Reshaping a minibinder against a CGNR zinc finger protein

A helical methionine, its greasy side chain touched by several binder residues at once, marks this site on a bacterial zinc finger CGNR domain-containing protein. The binder is a 73-residue miniprotein. Every structure and binding outcome here is a prediction, with no experimental measurement behind it.

Target sequence: MAARHRPTPAHPPVPKGELRDGFKFRSGRLSLDLPATLAGRLQDVPRDLLQAPADLGRWLVAAGLATQMQEPSAEELTQARELREAIYRLGMARARGESFSARDRAILNRWAAEPPPAPQLGPRGLLWTGAGVRGQLAAVARDAAELLGGPFAERIRNCSQEGCALLFVDTSRSGQRRWCSMAGCGNKAKVAEFRRRQRADTR

Starting binder: MDEEENLKSVVVKRPDGKRYDVNAYRVRRSDGSIVYRLRIIIYDGDKRGLMPFDFKSREDVEDGLDQFIEEVR

In silico complex, binder last:
Amino acid sequence: MAARHRPTPAHPPVPKGELRDGFKFRSGRLSLDLPATLAGRLQDVPRDLLQAPADLGRWLVAAGLATQMQEPSAEELTQARELREAIYRLGMARARGESFSARDRAILNRWAAEPPPAPQLGPRGLLWTGAGVRGQLAAVARDAAELLGGPFAERIRNCSQEGCALLFVDTSRSGQRRWCSMAGCGNKAKVAEFRRRQRADTR
Amino acid sequence: MDEEENLKSVVVKRPDGKRYDVNAYRVRRSDGSIVYRLRIIIYDGDKRGLMPFDFKSREDVEDGLDQFIEEVR
């Protein structure tokens, strides 16, 4: 297919794959992919994939919110991590049928009120105002508010694999999706179940 | 003694040469119980793996199949 010509897109192309530039996009929803940037969240030493401003810049490109990398400030990184944790706690509360923390709602709502990127018709096609880091984080927060307050909130699930903290939206027909990944956490859970049955059978 | 009915089969070939044969079955066990089984065979060069999952309903196994093929596509 090397000869196929593609027109210049009017908006950023949707990134492909569930693993992009070292970040996981397995939740089915933009806003729930941000909490996935704290790998091993429930482990003794979690690994934060957003350690430097450039990491946030890479995530925003991988998420499809930016077409080219920008340089977030140290303050923007700190605020993005705060937003990430607010989204995580709100998503977990919803998955557990618990009420939302007023503080976390306030963090989310403050970002959701920021102007998001807006389309403009330029002389050569589509342009975007407010395409900076803050507008991109506002887009994440708006997605979270719509998810958490909308009809799909009841489909937010926490992965069933022990030690996995990932949240996802269960879009399956049955509503019985248990794992954020079949090949990863699903397989890991089946191996652990098999080993437990072996130990019980040897008594 | 177990009886298997194939419900759906999908082959996924990746650009890196890996192949996944993803098969969903309804399985009637010898005691009469029904389980829905997803059997995935992984071909990676001369290596071969097997990744099985059991589900309680046809919808569950078909959803699991769809989830897996999206993960590895």
């Amino acid at each position: 297919m090397a000869a196929r010509h593609r027109p210049t897109p009017a908006h950023p192309p949707v990134p492909k794959g569930e693993l992009r530039d070292g970040f996981k996009f397995r939740s089915g929803r933009l806003s729930l992919d941000l909490p996935a940037t704290l790998a091993g969240r429930l482990q003794d030493v979690p690994r934060d994939l957003l350690q430097a401003p450039a990491d946030l810049g890479r995530w925003l490109v991988a998420a499809g919110l930016a077409t080219q990398m920008q340089e977030p400030s140290a303050e923007e990184l700190t605020q993005a991590r705060e937003l990430r944790e607010a989204i995580y706690r709100l998503g977990m509360a919803r998955a557990r049928g618990e009420s939302f923390s007023a503080r976390d709602r306030a963090i989310l709502n403050r970002w959701a009120a920021e102007p998001p990127p807006a389309p403009q018709l330029g002389p050569r096609g589509l342009l975007w105002t407010g395409a900076g880091v803050r507008g991109q984080l506002a887009a994440v927060a708006r997605d979270a508010a719509e998810l958490l307050g909308g009809p799909f909130a009841e489909r937010i699930r926490n992965c069933s694999q022990e030690g996995c903290a990932l949240l996802f939206v269960d879009t399956s027909r049955s509503g019985q999706r248990r794992w954020c990944s079949m090949a990863g956490c699903g397989n890991k859970a089946k191996v652990a179940e098999f080993r437990r049955r072996q130990r019980a059978d040897t008594r | 003694m177990d009886e298997e009915e194939n419900l759906k089969s999908v082959v996924v070939k990746r650009p890196d040469g890996k192949r996944y044969d993803v098969n969903a079955y309804r399985v009637r066990r010898s005691d009469g119980s029904i389980v829905y089984r997803l059997r995935i065979i992984i071909y990676d060069g001369d290596k071969r793996g097997l990744m099985p999952f059991d589900f309680k309903s046809r919808e569950d196994v078909e959803d699991g199949l769809d989830q897996f093929i999206e993960e590895v596509r």

That methionine is target Met182. At the start, it meets Phe53 and Phe55 from the binder's fourth strand, and Gln67, Phe68 and Glu71 from the binder's helix. Each mutant is built on the best design so far, and its mutations are kept only if it improves on that design.

Status of F55I with E59D: predicted affinity falls below that of the start. Binder Phe55 originally rests on target Met182, and binder Glu59 on target Arg173 and Ser174. The smaller replacements may not reach these partners, but the mutant cannot be placed reliably, so its contacts are unknown.

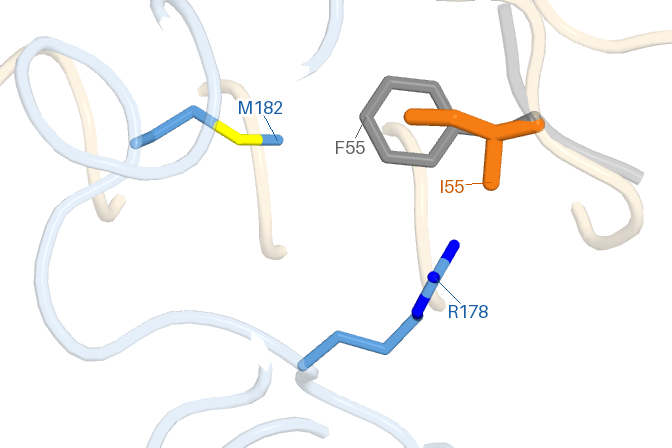
F55I near target Arg178 and Met182, with the old side chain gray, the new one orange and target residues blue. Each close-up shows one of several predicted models, with close polar atoms joined by dashes; the discussion ignores those that don't recur across predictions.

Let's talk about G49W with D60E. The pair is predicted to help binding and is kept. On the binder's fourth strand, Gly49 has no lasting contact, whereas Trp49 lies against target Pro12 and Pro13. Aromatic rings stack well on prolines, a plausible source of the gain, though neither mutation is tested alone. Binder Glu60 still touches target Gln176 but lacks the aspartate's hydrogen bond to Ser174.

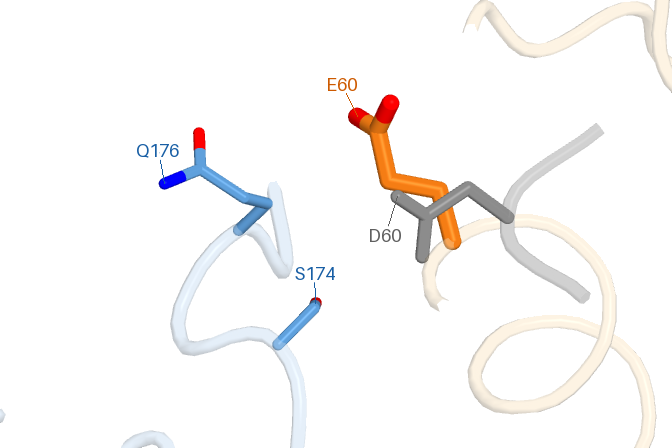
D60E beside target Ser174 and Gln176.

Versus the best design so far, the mutant with R14V, E59M, D63N and F68Y is predicted to be the weaker binder. In the binder's helix, Asp63 hydrogen-bonds to the target loop at Arg173 and Ser174, while neutral Asn63 only grazes it. That loss may outweigh a new hydrogen bond from binder Tyr68 to target Asn187. Binder position 59 shifts from target Ser174 to Arg173, and binder position 14 loses a faint contact with target Pro15.

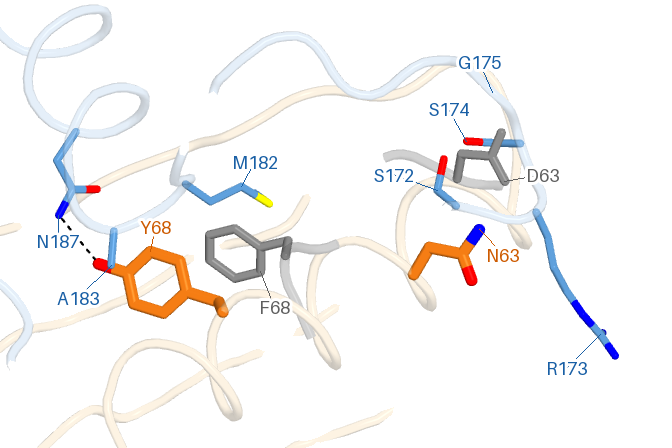
F68Y and D63N with target Ser172, Arg173, Ser174, Met182 and Asn187.

Status of K18V with W49T: computed affinity is diminished. Binder Lys18 and Trp49 both lean on target Pro13, and the tryptophan also covers Pro12. Neither replacement holds a contact, suggesting that these short, branched side chains cannot reach the target's proline-rich loop.

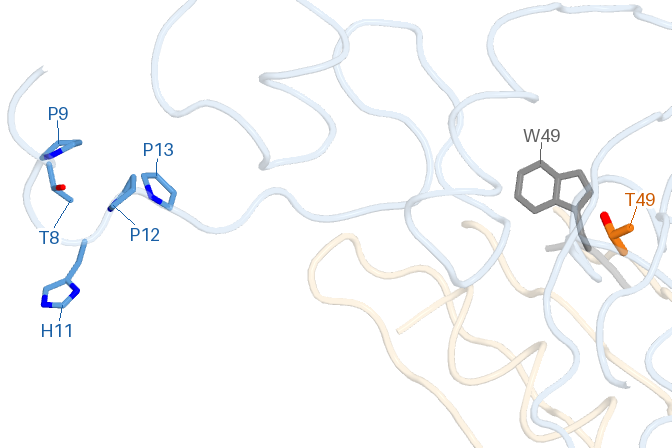
W49T near target His11, Pro12 and Pro13.

Let's talk about K18F, Y20I, E59L and Q67F. Together they badly hurt predicted binding, and no dependable bound arrangement emerges. Beforehand, binder Tyr20 and Gln67 hydrogen-bond to the target backbone at Pro13 and Trp179, respectively. Isoleucine and phenylalanine side chains cannot do this, which may matter, although the four effects cannot be separated.

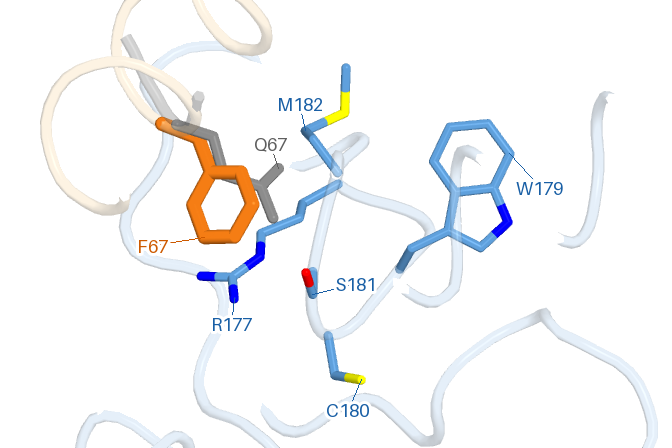
Q67F laid onto the earlier design's pose, near target Arg177, Trp179 and Met182.

Versus the best design so far, the mutant with E59L and F68Y is expected to bind far more strongly, and both mutations carry forward. Binder Tyr68 keeps the ring's packing against target Met182 and Ala183 and adds a hydrogen bond to Asn187. Binder Leu59 touches target Arg173 as well as Ser174, plausibly using the arginine's hydrocarbon stem. Binder Gln67 meanwhile loses its bond to the backbone of target Trp179. Both mutations appear earlier in losing mutants, so companion changes can evidently mask a benefit.

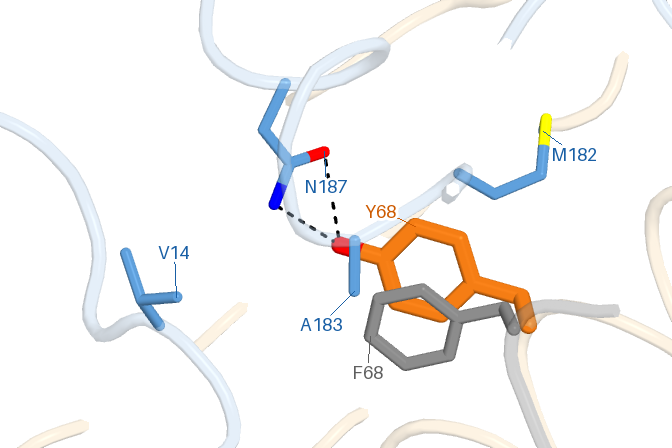
F68Y beside target Met182, Ala183 and Asn187.

Status of S9A with M51L: predicted affinity is about the same, so neither is kept. Binder position 9 has no stable contact either way. Binder Leu51 preserves the methionine's packing against target Pro12 and Asn187 but loses Val191, suggesting some freedom among hydrophobic side chains here.

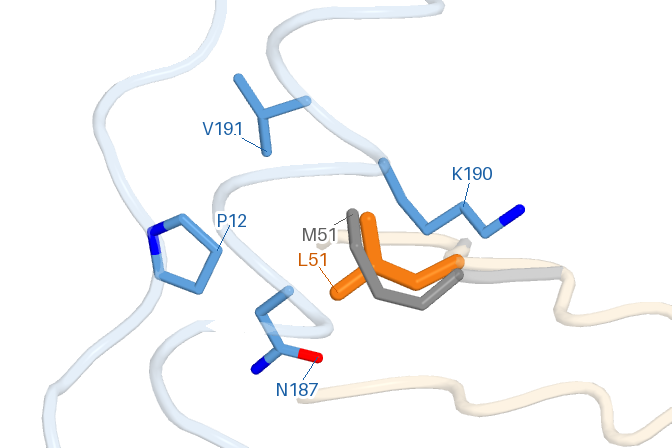
M51L among target Pro12, Asn187, Lys190 and Val191.

Consider I42F, M51V, Q67D and E71M. They severely hurt modelled binding and leave the binder's placement uncertain. Binder Glu71 normally hydrogen-bonds to target Ser181 and the backbone of Met182 and Ala183. A carboxylate suits the exposed amides at the start of a helix, and methionine cannot fill that role. The shorter binder Asp67 may also miss target Arg177, while the other two mutations could disturb packing around target Pro12.

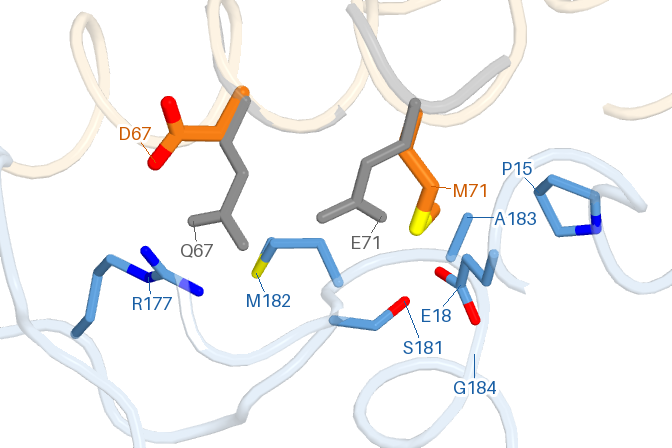
E71M and Q67D laid onto the earlier design's pose, near target Arg177, Ser181, Met182 and Ala183.

Versus the best design so far, the mutant with F55Q and E60Q is predicted to be much weaker. Binder Gln55 loses the phenylalanine's light touch on target Arg178 and Met182, while binder position 60 still meets target Gln176. These small changes hardly explain the drop. Binder Lys18 and Ile42 also leave the target's prolines, so the binder may sit differently.

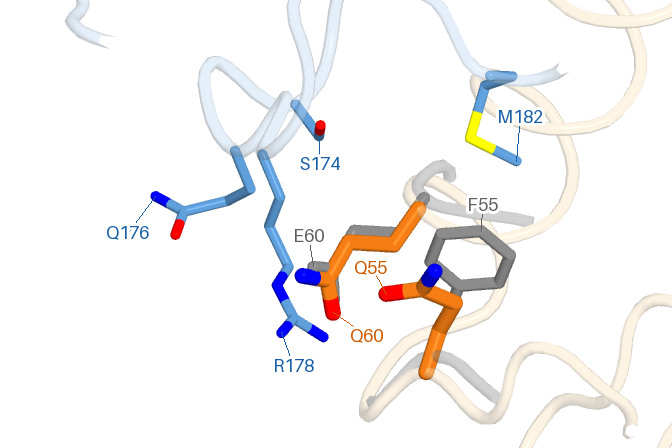
E60Q and F55Q with target Ser174, Gln176, Arg178 and Met182.

Status of W49A with M51L: computed affinity is roughly retained, and the pair is not adopted. Binder Ala49 gives up the tryptophan's contacts with target Ala10 through Pro13. Binder Leu51, however, now lies against Lys190, Val191 and Phe194 of the target, which may compensate.

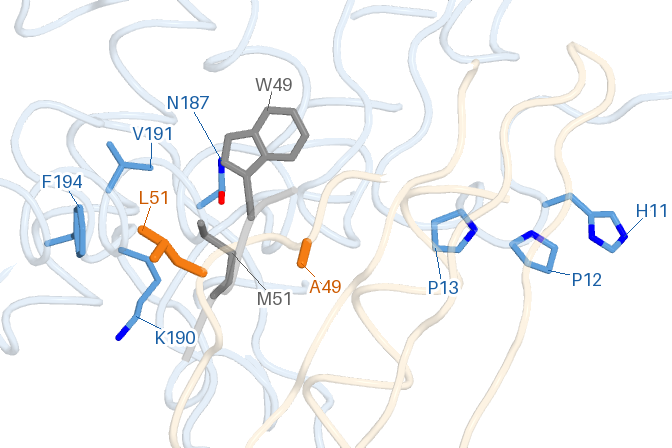
M51L and W49A with target Pro12, Pro13, Lys190, Val191 and Phe194.

Let's talk about K18I, I40V, D44Q and K47A. They help predicted binding, and all four are kept. On the binder's second and third strands, Ile18 maintains contact with target Pro13, and Gln44 settles against that proline where aspartate only brushed it. Binder positions 40 and 47 have no regular partner before or after. Uncharged surroundings may suit the proline better, but no single mutation can be credited.

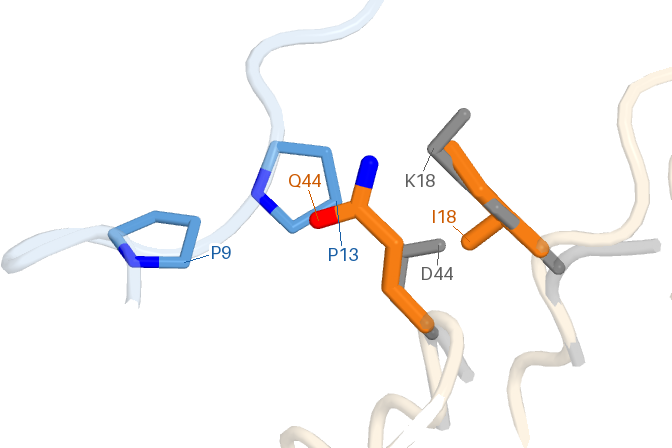
K18I and D44Q near target Pro9 and Pro13.

Versus the best design so far, the mutant with Y68I and E71D is expected to be a far weaker binder. Binder Ile68 still touches target Met182 and Ala183 but cannot hydrogen-bond to Asn187. Binder Asp71 keeps the glutamate's hydrogen bonds, yet loses its salt bridge to target Arg26 and its packing against Met182. Reach may therefore matter alongside charge.

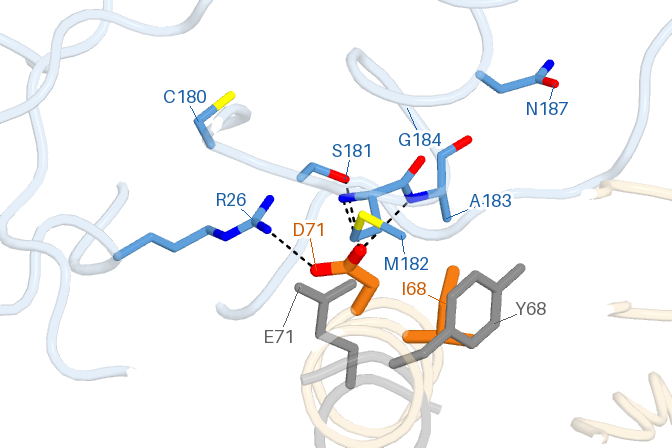
E71D and Y68I with target Arg26, Ser181, Met182 and Asn187.

Status of W49A with L59E: predicted affinity declines. Binder Ala49 loses the tryptophan's hold on target Pro9, His11, Pro12 and Pro13, and binder Ile18, Ile42 and Gln44 also let go of Pro13. Binder Glu59 touches the same residues as the leucine. Since W49A is tolerated alongside M51L, either its cost depends on context or losing the leucine contributes.

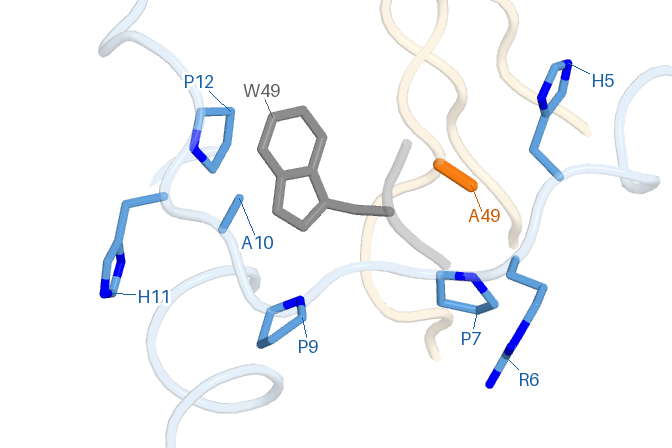
W49A near target Pro9, Ala10, His11 and Pro12.

Consider G64I with E71T. The pair greatly hurts predicted binding, with no trustworthy model of the complex. Binder Gly64 just brushes target Met182, so isoleucine may crowd that spot. Binder Thr71 is uncharged and probably too short to reproduce the glutamate's bonds to target Arg26 and Ser181.

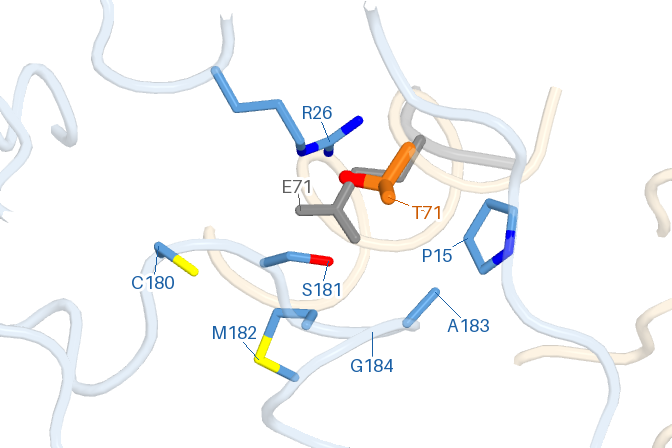
E71T laid onto the earlier design's pose, near target Arg26, Ser181, Met182 and Ala183.

Versus the best design so far, the mutant with I42G and F55I is computed to bind far more weakly, and its position on the target is unresolved. Glycine removes the side chain that binder Ile42 sets against target Pro12 and Pro13. Binder Phe55 gives up the ring that rests on target Arg178. Either change could also unsettle the binder's sheet.

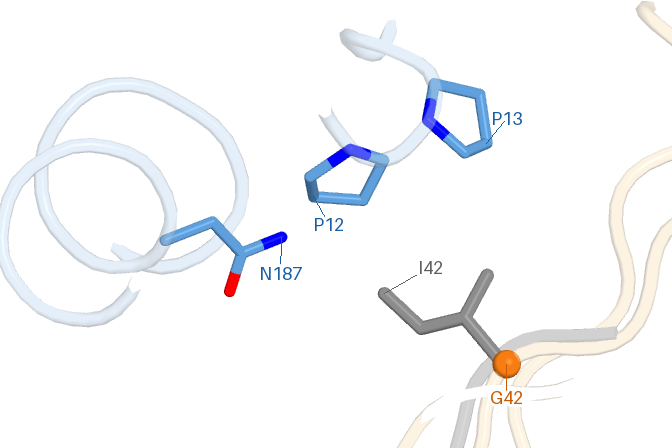
I42G laid onto the earlier design's pose, near target Pro12, Pro13 and Asn187.

Status of G64I with V72K: predicted affinity drops sharply, again without a reliable placement. Binder Gly64 lies close to target Met182, and binder Val72 skims target Pro15 and Ala183. Both mutants containing G64I fare very poorly, which fits crowding, though a lysine beside nonpolar residues could also be costly.

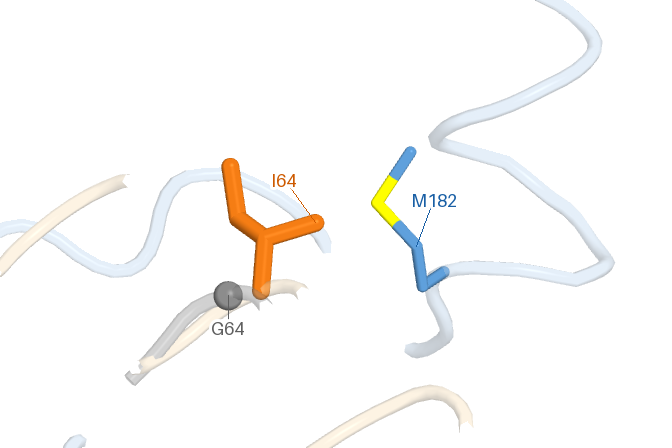
G64I beside target Met182.

The best design overall carries K18I, I40V, D44Q, K47A, G49W, E59L, D60E and F68Y. It is predicted to bind far better than the start, and its interface is modelled with confidence.

Final binder: MDEEENLKSVVVKRPDGIRYDVNAYRVRRSDGSIVYRLRVIIYQGDARWLMPFDFKSRLEVEDGLDQYIEEVR

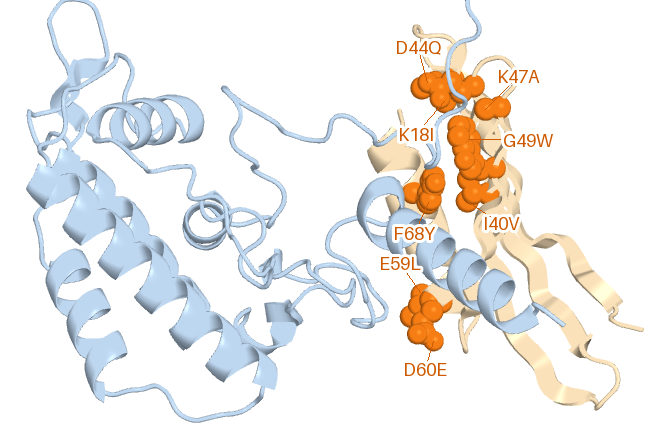
The final complex, with the target pale blue, the binder pale orange and side chains that differ from the start as orange spheres.

Around target Met182, the predictions favor a binder with aromatic Phe53, a tyrosine at 68 that also reaches target Asn187, hydrogen-bonding Gln67 and the long carboxylate of Glu71. At target Arg173, they favor packing from binder Leu59, alongside salt bridges from binder Glu62, Asp63 and Asp66. The target's proline-rich loop is best served by uncharged packing from binder Ile18, Ile42, Gln44 and Trp49, with methionine or leucine at 51. Binder Phe53, Glu62 and Asp66 are never varied, so their case rests on modelled contacts alone.

The predictions argue against bulk at binder position 64, shortening or neutralizing Glu71, replacing Phe55 or Ile42, and disturbing the hydrogen bonds of Asp63 and Gln67. Each warning comes from combined mutations, so the cost of any one change remains an inference.